Interviewer: A tryptophan sits on one of the helices of our target, CowN, an alphaproteobacterial protein that sustains nitrogen fixation. The binder is an antibody Fv, numbered sequentially along each chain.

The target is: MNDQTPDRYVTFMGIACDTNADRLCEMLAARMAGNDSRWVAYFEKKLAENAQMGHDRLRFIGAQVNALMSFFEEEDDEAALALLWHIEHHCL

The starting design is: VH: QVQLKESGPGLVAPSQSLSITCTVSGLSSTFVRDNWVRQPPGKGLEWLGMIIPEGDTSYNSTLKSRLSISKDNSKSQIFLKMNSLQTIDDARYYCVRIVFLKPRRIYWGQGTLVTVSA VL: QAVVTQESALTTSPGETVTLTCRSSTGAIDIGHSINWVQEKPDHLFTGLIGATSKRLPGVPARFSGSLIGDKAALTITGAQTEDEAIYFCALEERIRLVFGGGTKLTVL

Folding the sequences together gives this model.
């Protein structure tokens, strides 16, 4: 439709924050796949609760920062930790 | 190997300001939270606030109006400033570094005693 | 805001297993929470023991372990030694802030 004018001055930080939140949730899902740790059941429950409340992915990440740090640390996932750290300080 | 060392004034007059420096030697890290914690004589621990390398801070809500935490990354120093001291602020003050990389690490300084006396 | 509660004092003997607990007024402590355990020895010497509820920190003796028991966080010392006589604090990470318990004085005799 109107291709040129999704307003690129609509908060650049807001657009990047939603993209980064999607990315982090994809990284979470990838680490959960085939994983049989207690973290899988925990995050499945918390994701379902967030969705039932109609909350977006940024709200999920904000509520789960410490759990996500602990999980990605256990998984030795420095890329996810760096992205989570960035989201915490720029988006939350 | 990694050491945190607090340096403070020792004695402070009532209503004056406290300034404490925490110097970190050894490892440098990007995913750290540096906390200030105090212990009044014969009492438990009270969290005062924290700072990250990027400069963002958070404070104990009951003390927030009197606290300022800052840093100088080039000198590996973290600073605590507290205004309007009274005798209730007598305590040993600690800096505490939590490292959020595997392995998780928590380093405590040995603390510096601050006494508020007339 | 959470109030974190610990036993005020416990007594054990060398070689015994002792468990210290940490509970939150806001509800059950579960896997999504993060609890730190720290030891205070004479002359105000603080040493971190456990981070993220169960992660033994580097250099901490293997007899120290962190876990969840029911609705509480727990620090277990398996085979207590006389040098373990100390005050033990738990700290709940509430997002980025730390909420300390009142501390448990452990006596080993």
């Amino acid at each position: 439709m109107n291709d040129q004018t999704p307003d690129r001055y609509v908060t650049f930080m807001g657009i990047a924050c939603d993209t980064n939140a999607d990315r982090l949730c994809e990284m979470l899902a990838a680490r959960m796949a085939g994983n049989d740790s207690r973290w899988v059941a925990y995050f499945e429950k918390k994701l379902a609760e967030n969705a039932q409340m109609g909350h977006d992915r940024l709200r999920f990440i904000g509520a789960q920062v410490n759990a996500l740090m602990s999980f990605f640390e256990e998984e030795d996932d420095e890329a996810a930790l760096a992205l989570l750290w960035h989201i915490e300080h720029h988006c939350l | 190997q990694v050491q945190l060392k607090e340096s403070g004034p020792g004695l402070v007059a009532p209503s004056q300001s406290l300034s404490i420096t925490c110097t970190v030697s050894g490892l440098s890290s990007t995913f750290v939270r540096d906390n200030w914690v105090r212990q009044p004589p014969g009492k438990g621990l009270e969290w005062l606030g924290m700072i990250i390398p990027e400069g963002d801070t958070s404070y104990n809500s009951t003390l927030k109006s009197r606290l300022s935490i800052s840093k100088d990354n080039s000198k590996s120093q973290i600073f605590l400033k507290m205004n309007s001291l009274q005798t209730i602020d007598d305590a040993r003050y600690y800096c505490v570094r939590i490292v959020f990389l595997k392995p998780r690490r928590i380093y405590w300084g040995q603390g510096t005693l601050v006494t508020v006396s007339a | 805001q959470a109030v974190v509660t610990q036993e005020s004092a416990l007594t054990t003997s060398p070689g015994e297993t002792v468990t210290l607990t940490c509970r939150s007024s806001t509800g059950a402590i579960d896997i999504g929470h993060s609890i730190n355990w720290v030891q205070e020895k004479p002359d105000h010497l603080f040493t971190g023991l456990i981070g993220a509820t169960s992660k033994r920190l580097p250099g901490v003796p293997a007899r120290f372990s962190g876990s969840l028991i029911g609705d509480k966080a727990a620090l277990t010392i398996t085979g207590a030694q006389t040098e373990d006589e100390a005050i033990y604090f738990c700290a709940l990470e509430e997002r980025i802030r730390l909420v300390f318990g009142g501390g448990t004085k452990l006596t080993v005799l």

Where does that tryptophan fit in?

Designer: It is the target's W85, which meets heavy-chain F31, I52, E54 and F100. The light chain reaches across to the target's R38, W39, Y42, N66 and E74. All the structures and binding effects here come from computation, not experiment.

Interviewer: What happens to binding if we go with heavy-chain F31I?

Designer: It is predicted to weaken. In CDR-H1, phenylalanine covers the target's L81, A82 and W85. Isoleucine keeps L81 and W85, but light-chain K55 loses its salt bridge to target E74. Branching close to the backbone may suit this patch poorly.

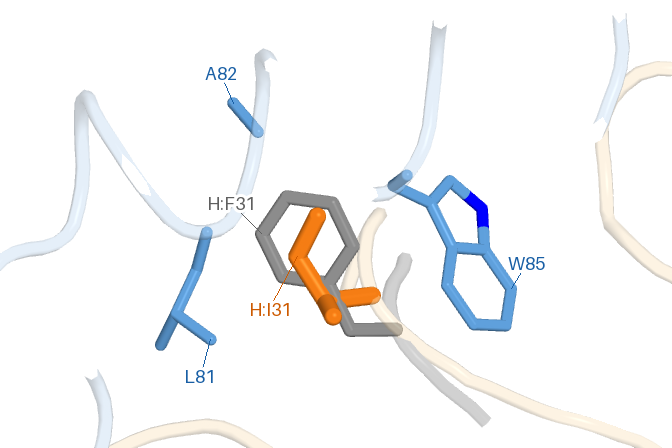
Heavy-chain F31I beside target L81, A82 and W85, with the old side chain gray, the new one orange and target residues blue. In every panel, a dashed line is a polar contact in that particular model; only those that persist from model to model count as bonds in the text.

Interviewer: What consequence does heavy-chain R33I have?

Designer: Predicted binding becomes much weaker. The arginine forms a salt bridge with target E88, whereas isoleucine rests against W85. That nonpolar contact apparently cannot replace the charge pair.

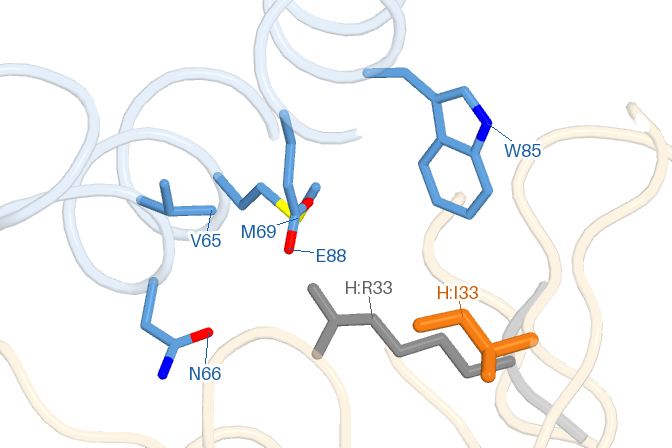
Heavy-chain R33I near target M69, W85 and E88.

Interviewer: Is the effect of light-chain G32Q with R95K positive, negative or null?

Designer: Negative, in the prediction. The glycine only grazes target Y42 and A67, while glutamine hydrogen-bonds to Q64 and makes a backbone hydrogen bond with N66. However, lysine drops the arginine's backbone bond to N66, and light-chain K55 loses target E74. Neither mutation can be blamed alone.

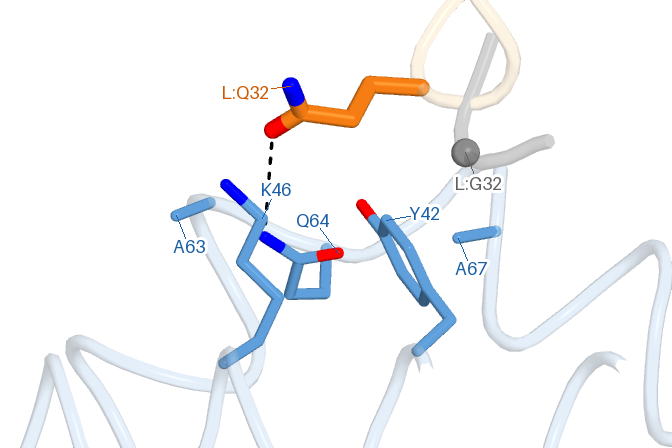
Light-chain G32Q near target Y42, Q64 and A67.

Interviewer: What if we go with light-chain S54E?

Designer: Predicted binding improves. This CDR-L2 serine has no lasting contact, but glutamate, longer and negatively charged, forms a salt bridge with target R38. That probably explains the gain, and the variant becomes the running best.

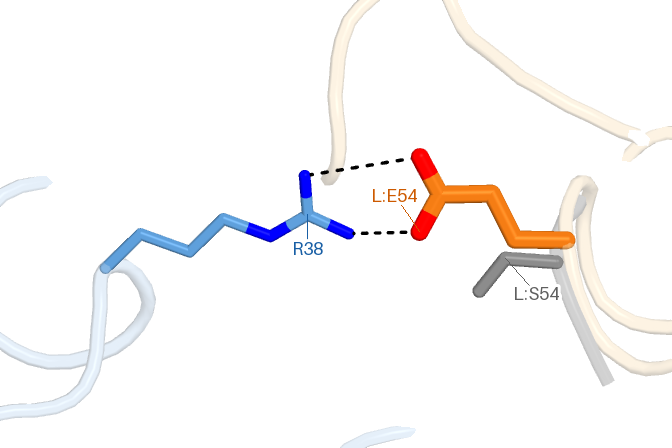
Light-chain S54E and target R38.

Interviewer: What does heavy-chain D56V do to that design?

Designer: Computed binding is roughly unchanged. Valine lies against target H89, which the CDR-H2 aspartate only brushes. The closer contact brings no clear benefit, so D56 stays.

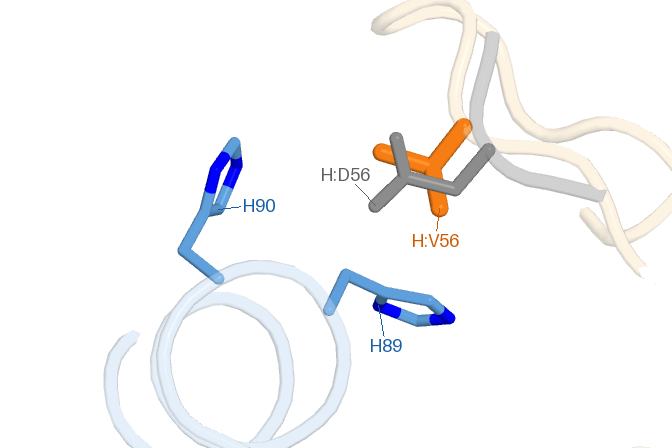
Heavy-chain D56V beside target H89 and H90.

Interviewer: Which way does affinity move with heavy-chain E54V plus light-chain G32Y?

Designer: Sharply down, as modelled. Beforehand, the glutamate hydrogen-bonds to target W85, and the glycine sits close to W39, Y42, N66 and A67. The variant has no reliable binding arrangement, so I cannot describe new contacts. A lost bond, crowding by tyrosine or both could be responsible.

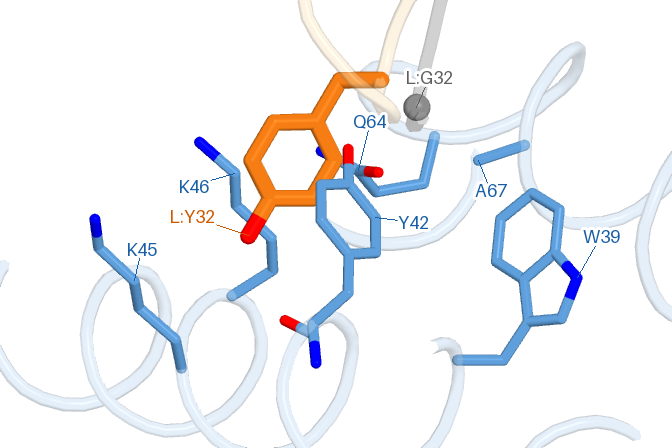
Light-chain G32Y, laid onto the earlier design's pose, near target W39, Y42, Q64 and A67.

Interviewer: What happens with light-chain I96V?

Designer: Binding is predicted to improve. Both side chains only skim target E88, so the direct contact doesn't explain it. Next door in CDR-L3, R95 gains a salt bridge to E88 and contact with target V65, although light-chain E93 loses its backbone bond to N66. The smaller residue may let the loop settle differently. This is now the running best.

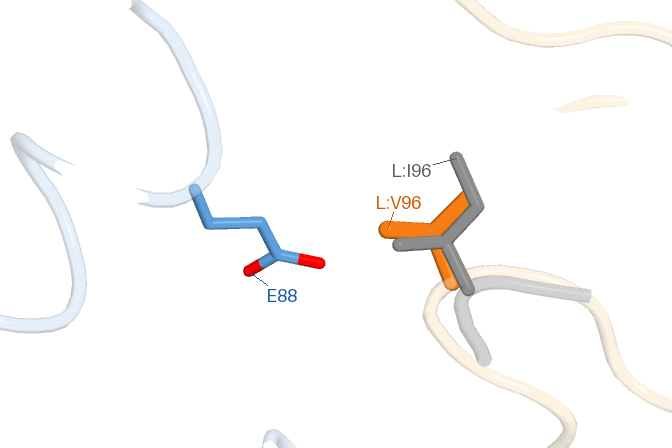
Light-chain I96V and target E88.

Interviewer: What follows from light-chain I31A?

Designer: Much weaker predicted binding. This CDR-L1 isoleucine nestles against target R38, W39 and Y42. Alanine retains the aromatic pair but no longer reaches R38, and presumably fills that hydrophobic surface too sparsely.

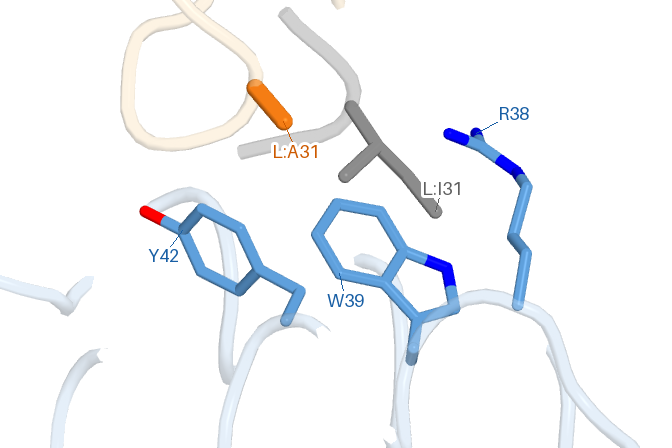
Light-chain I31A against target R38, W39 and Y42.

Interviewer: Is light-chain V96N positive, negative or null?

Designer: About null, by the prediction. Asparagine gives up valine's faint contact with target E88. Light-chain R95 loses its bonds to N66 and E88, while heavy-chain R33 and D56 gain hydrogen bonds to target N66 and H89. Those shifts may cancel, and V96 stays.

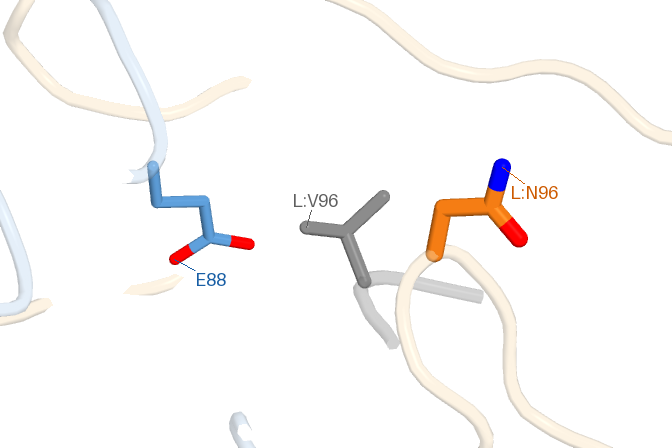
Light-chain V96N and target E88.

Interviewer: What if we combine heavy-chain F31L and K102H?

Designer: Predicted binding improves. Leucine holds target L81 and W85 and lets go of A82. In CDR-H3, lysine touches target D76 and hydrogen-bonds to the E74 backbone. Histidine keeps D76 and instead bonds to both the side chain and backbone of E73, while heavy-chain R104 loses its salt bridge there. The credit can't be divided, and both mutations enter the running best.

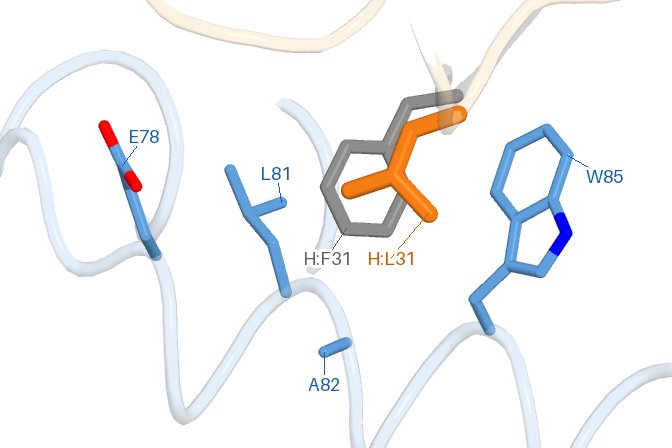
Heavy-chain F31L near target L81, A82 and W85.

Interviewer: What consequence does heavy-chain H102L then have?

Designer: Binding is expected to weaken. Leucine touches target E73, D76, E78 and L81, but cannot make histidine's side-chain hydrogen bonds. Heavy-chain R104 regains its E73 salt bridge, while light-chain K55 loses the one to E74. This acidic stretch seems to prefer a polar partner.

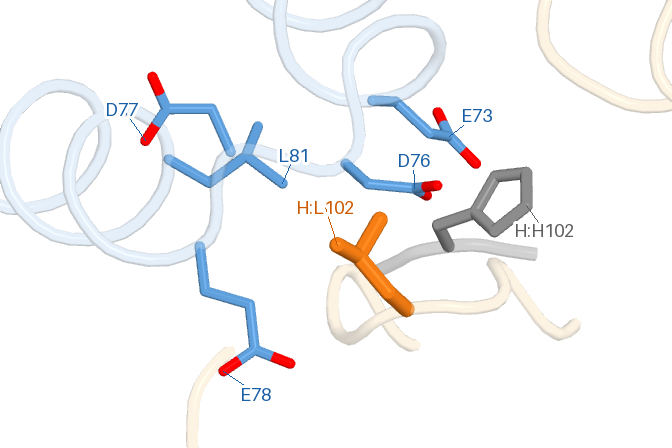
Heavy-chain H102L among target E73, D76, E78 and L81.

Interviewer: What is the effect of light-chain G32W?

Designer: Strongly negative, as computed. Glycine lies just off target Y42, N66 and A67, and with tryptophan no dependable complex emerges. This time the mutation stands alone, suggesting there is no room for a large ring. That would fit the tyrosine variant too.

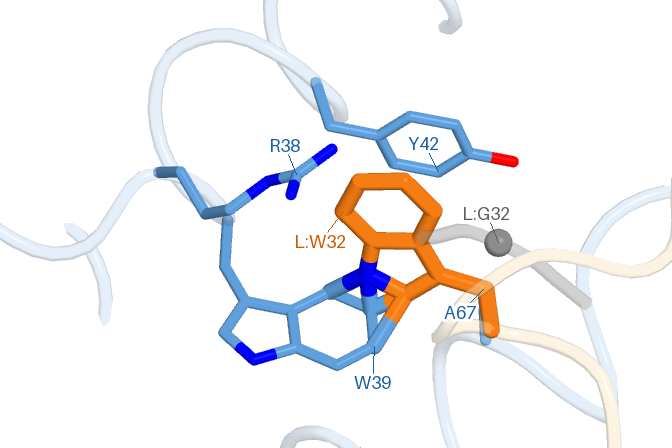
Light-chain G32W near target W39, Y42 and A67.

Interviewer: What happens to binding with heavy-chain E54G?

Designer: It gets weaker in the model. Glycine loses the glutamate's hydrogen bond to target W85 and makes no stable contact instead. Heavy-chain H102 also loses hold of target E73, so the cost may extend beyond CDR-H2.

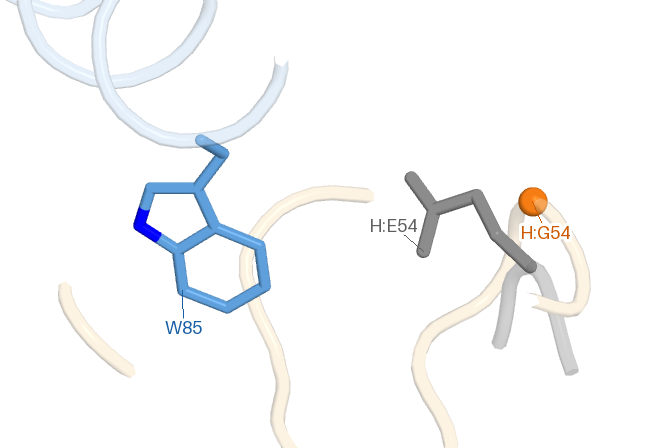
Heavy-chain E54G and target W85.

Interviewer: What does heavy-chain I52Y do?

Designer: Predicted binding becomes far weaker. Isoleucine sits against target W85 and H89, and tyrosine keeps both and adds E88. Yet heavy-chain E54 and H102 lose their hydrogen bonds to target W85 and E73. The new shape may shift how the heavy chain sits.

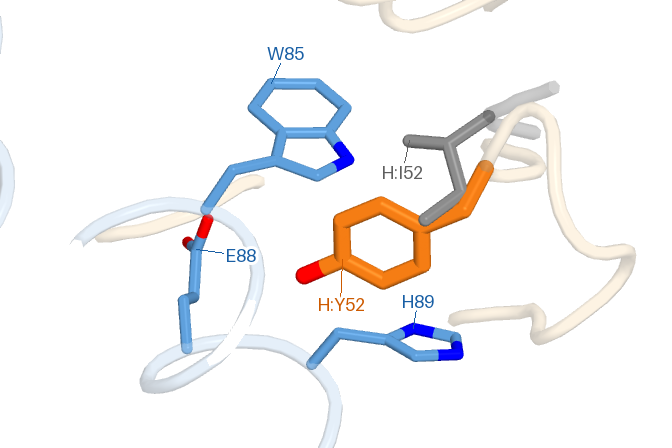
Heavy-chain I52Y beside target W85, E88 and H89.

Interviewer: Does light-chain R95Y raise or lower affinity?

Designer: Neither, as far as the prediction shows. Tyrosine preserves the contact with target V65 and the backbone bond to N66, and swaps the E88 salt bridge for a hydrogen bond and close contact. The charge appears replaceable here, but R95 stays.

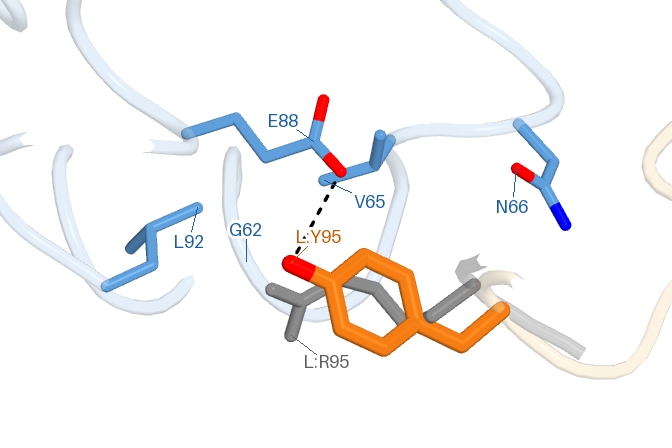
Light-chain R95Y near target V65, N66 and E88.

Interviewer: What if we go with heavy-chain L31F and H102F?

Designer: Predicted binding falls steeply. At position 31, phenylalanine keeps target W85 and trades L81 for A82. At 102, it keeps only D76 and loses the hydrogen bonds to E73. That echoes H102L, though either mutation could contribute.

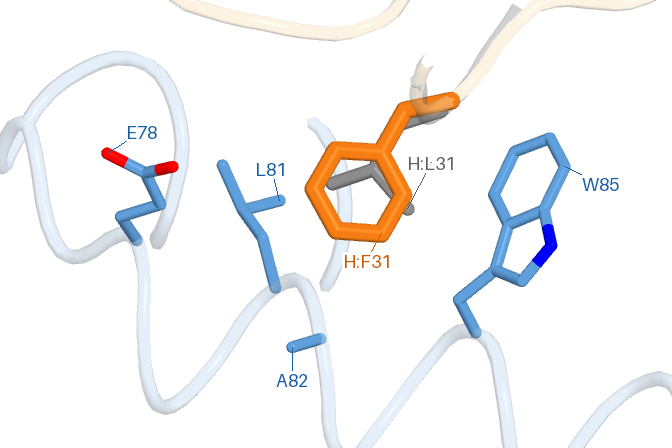
Heavy-chain L31F near target L81, A82 and W85.

Interviewer: What consequence does heavy-chain I52L have?

Designer: Much weaker binding is predicted. Leucine touches target W85 and H89 just as isoleucine does, but heavy-chain E54 and H102 lose the same hydrogen bonds as with tyrosine. Since leucine and isoleucine are equal in size, the position probably depends on shape.

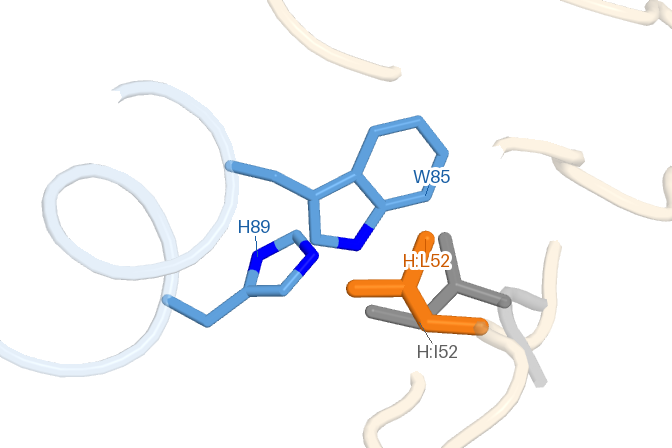
Heavy-chain I52L against target W85 and H89.

Interviewer: Which design comes out best overall?

Designer: The one with light-chain S54E and I96V and heavy-chain F31L and K102H. Its predicted binding is far better than the starting design's, and the interface is modelled with confidence.

Its sequence is: VH: QVQLKESGPGLVAPSQSLSITCTVSGLSSTLVRDNWVRQPPGKGLEWLGMIIPEGDTSYNSTLKSRLSISKDNSKSQIFLKMNSLQTIDDARYYCVRIVFLHPRRIYWGQGTLVTVSA VL: QAVVTQESALTTSPGETVTLTCRSSTGAIDIGHSINWVQEKPDHLFTGLIGATEKRLPGVPARFSGSLIGDKAALTITGAQTEDEAIYFCALEERVRLVFGGGTKLTVL

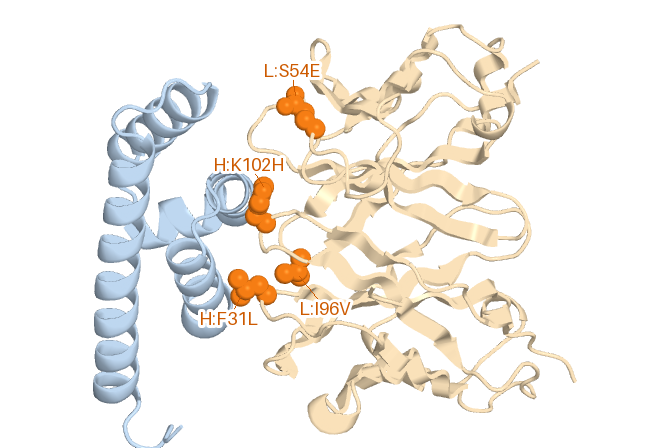
The whole final complex, with the target pale blue, the binder pale orange and side chains that differ from the start as orange spheres.

Interviewer: So what does this target want from a binder?

Designer: The predictions favor close-fitting hydrophobic side chains on its aromatic patches. Around target W85, the best design has heavy-chain L31, I52 and F100, with E54 accepting a hydrogen bond. Against target W39 and Y42, it has light-chain I31, with glycine next door at 32.

They also favor matched polar partners: heavy-chain R33 for target E88, light-chain E54 for R38, and a hydrogen-bonding residue such as heavy-chain H102 at E73, with light-chain K55 bridging to E73 and E74. Light-chain 95 accepts arginine or tyrosine, and 96 does better with valine than isoleucine.

They argue against large rings at light-chain 32, shrinking light-chain I31, reshaping heavy-chain I52, and stripping the polar groups from heavy-chain 33, 54 or 102. Extra contacts at one position count for little in these models when hydrogen bonds and salt bridges elsewhere give way.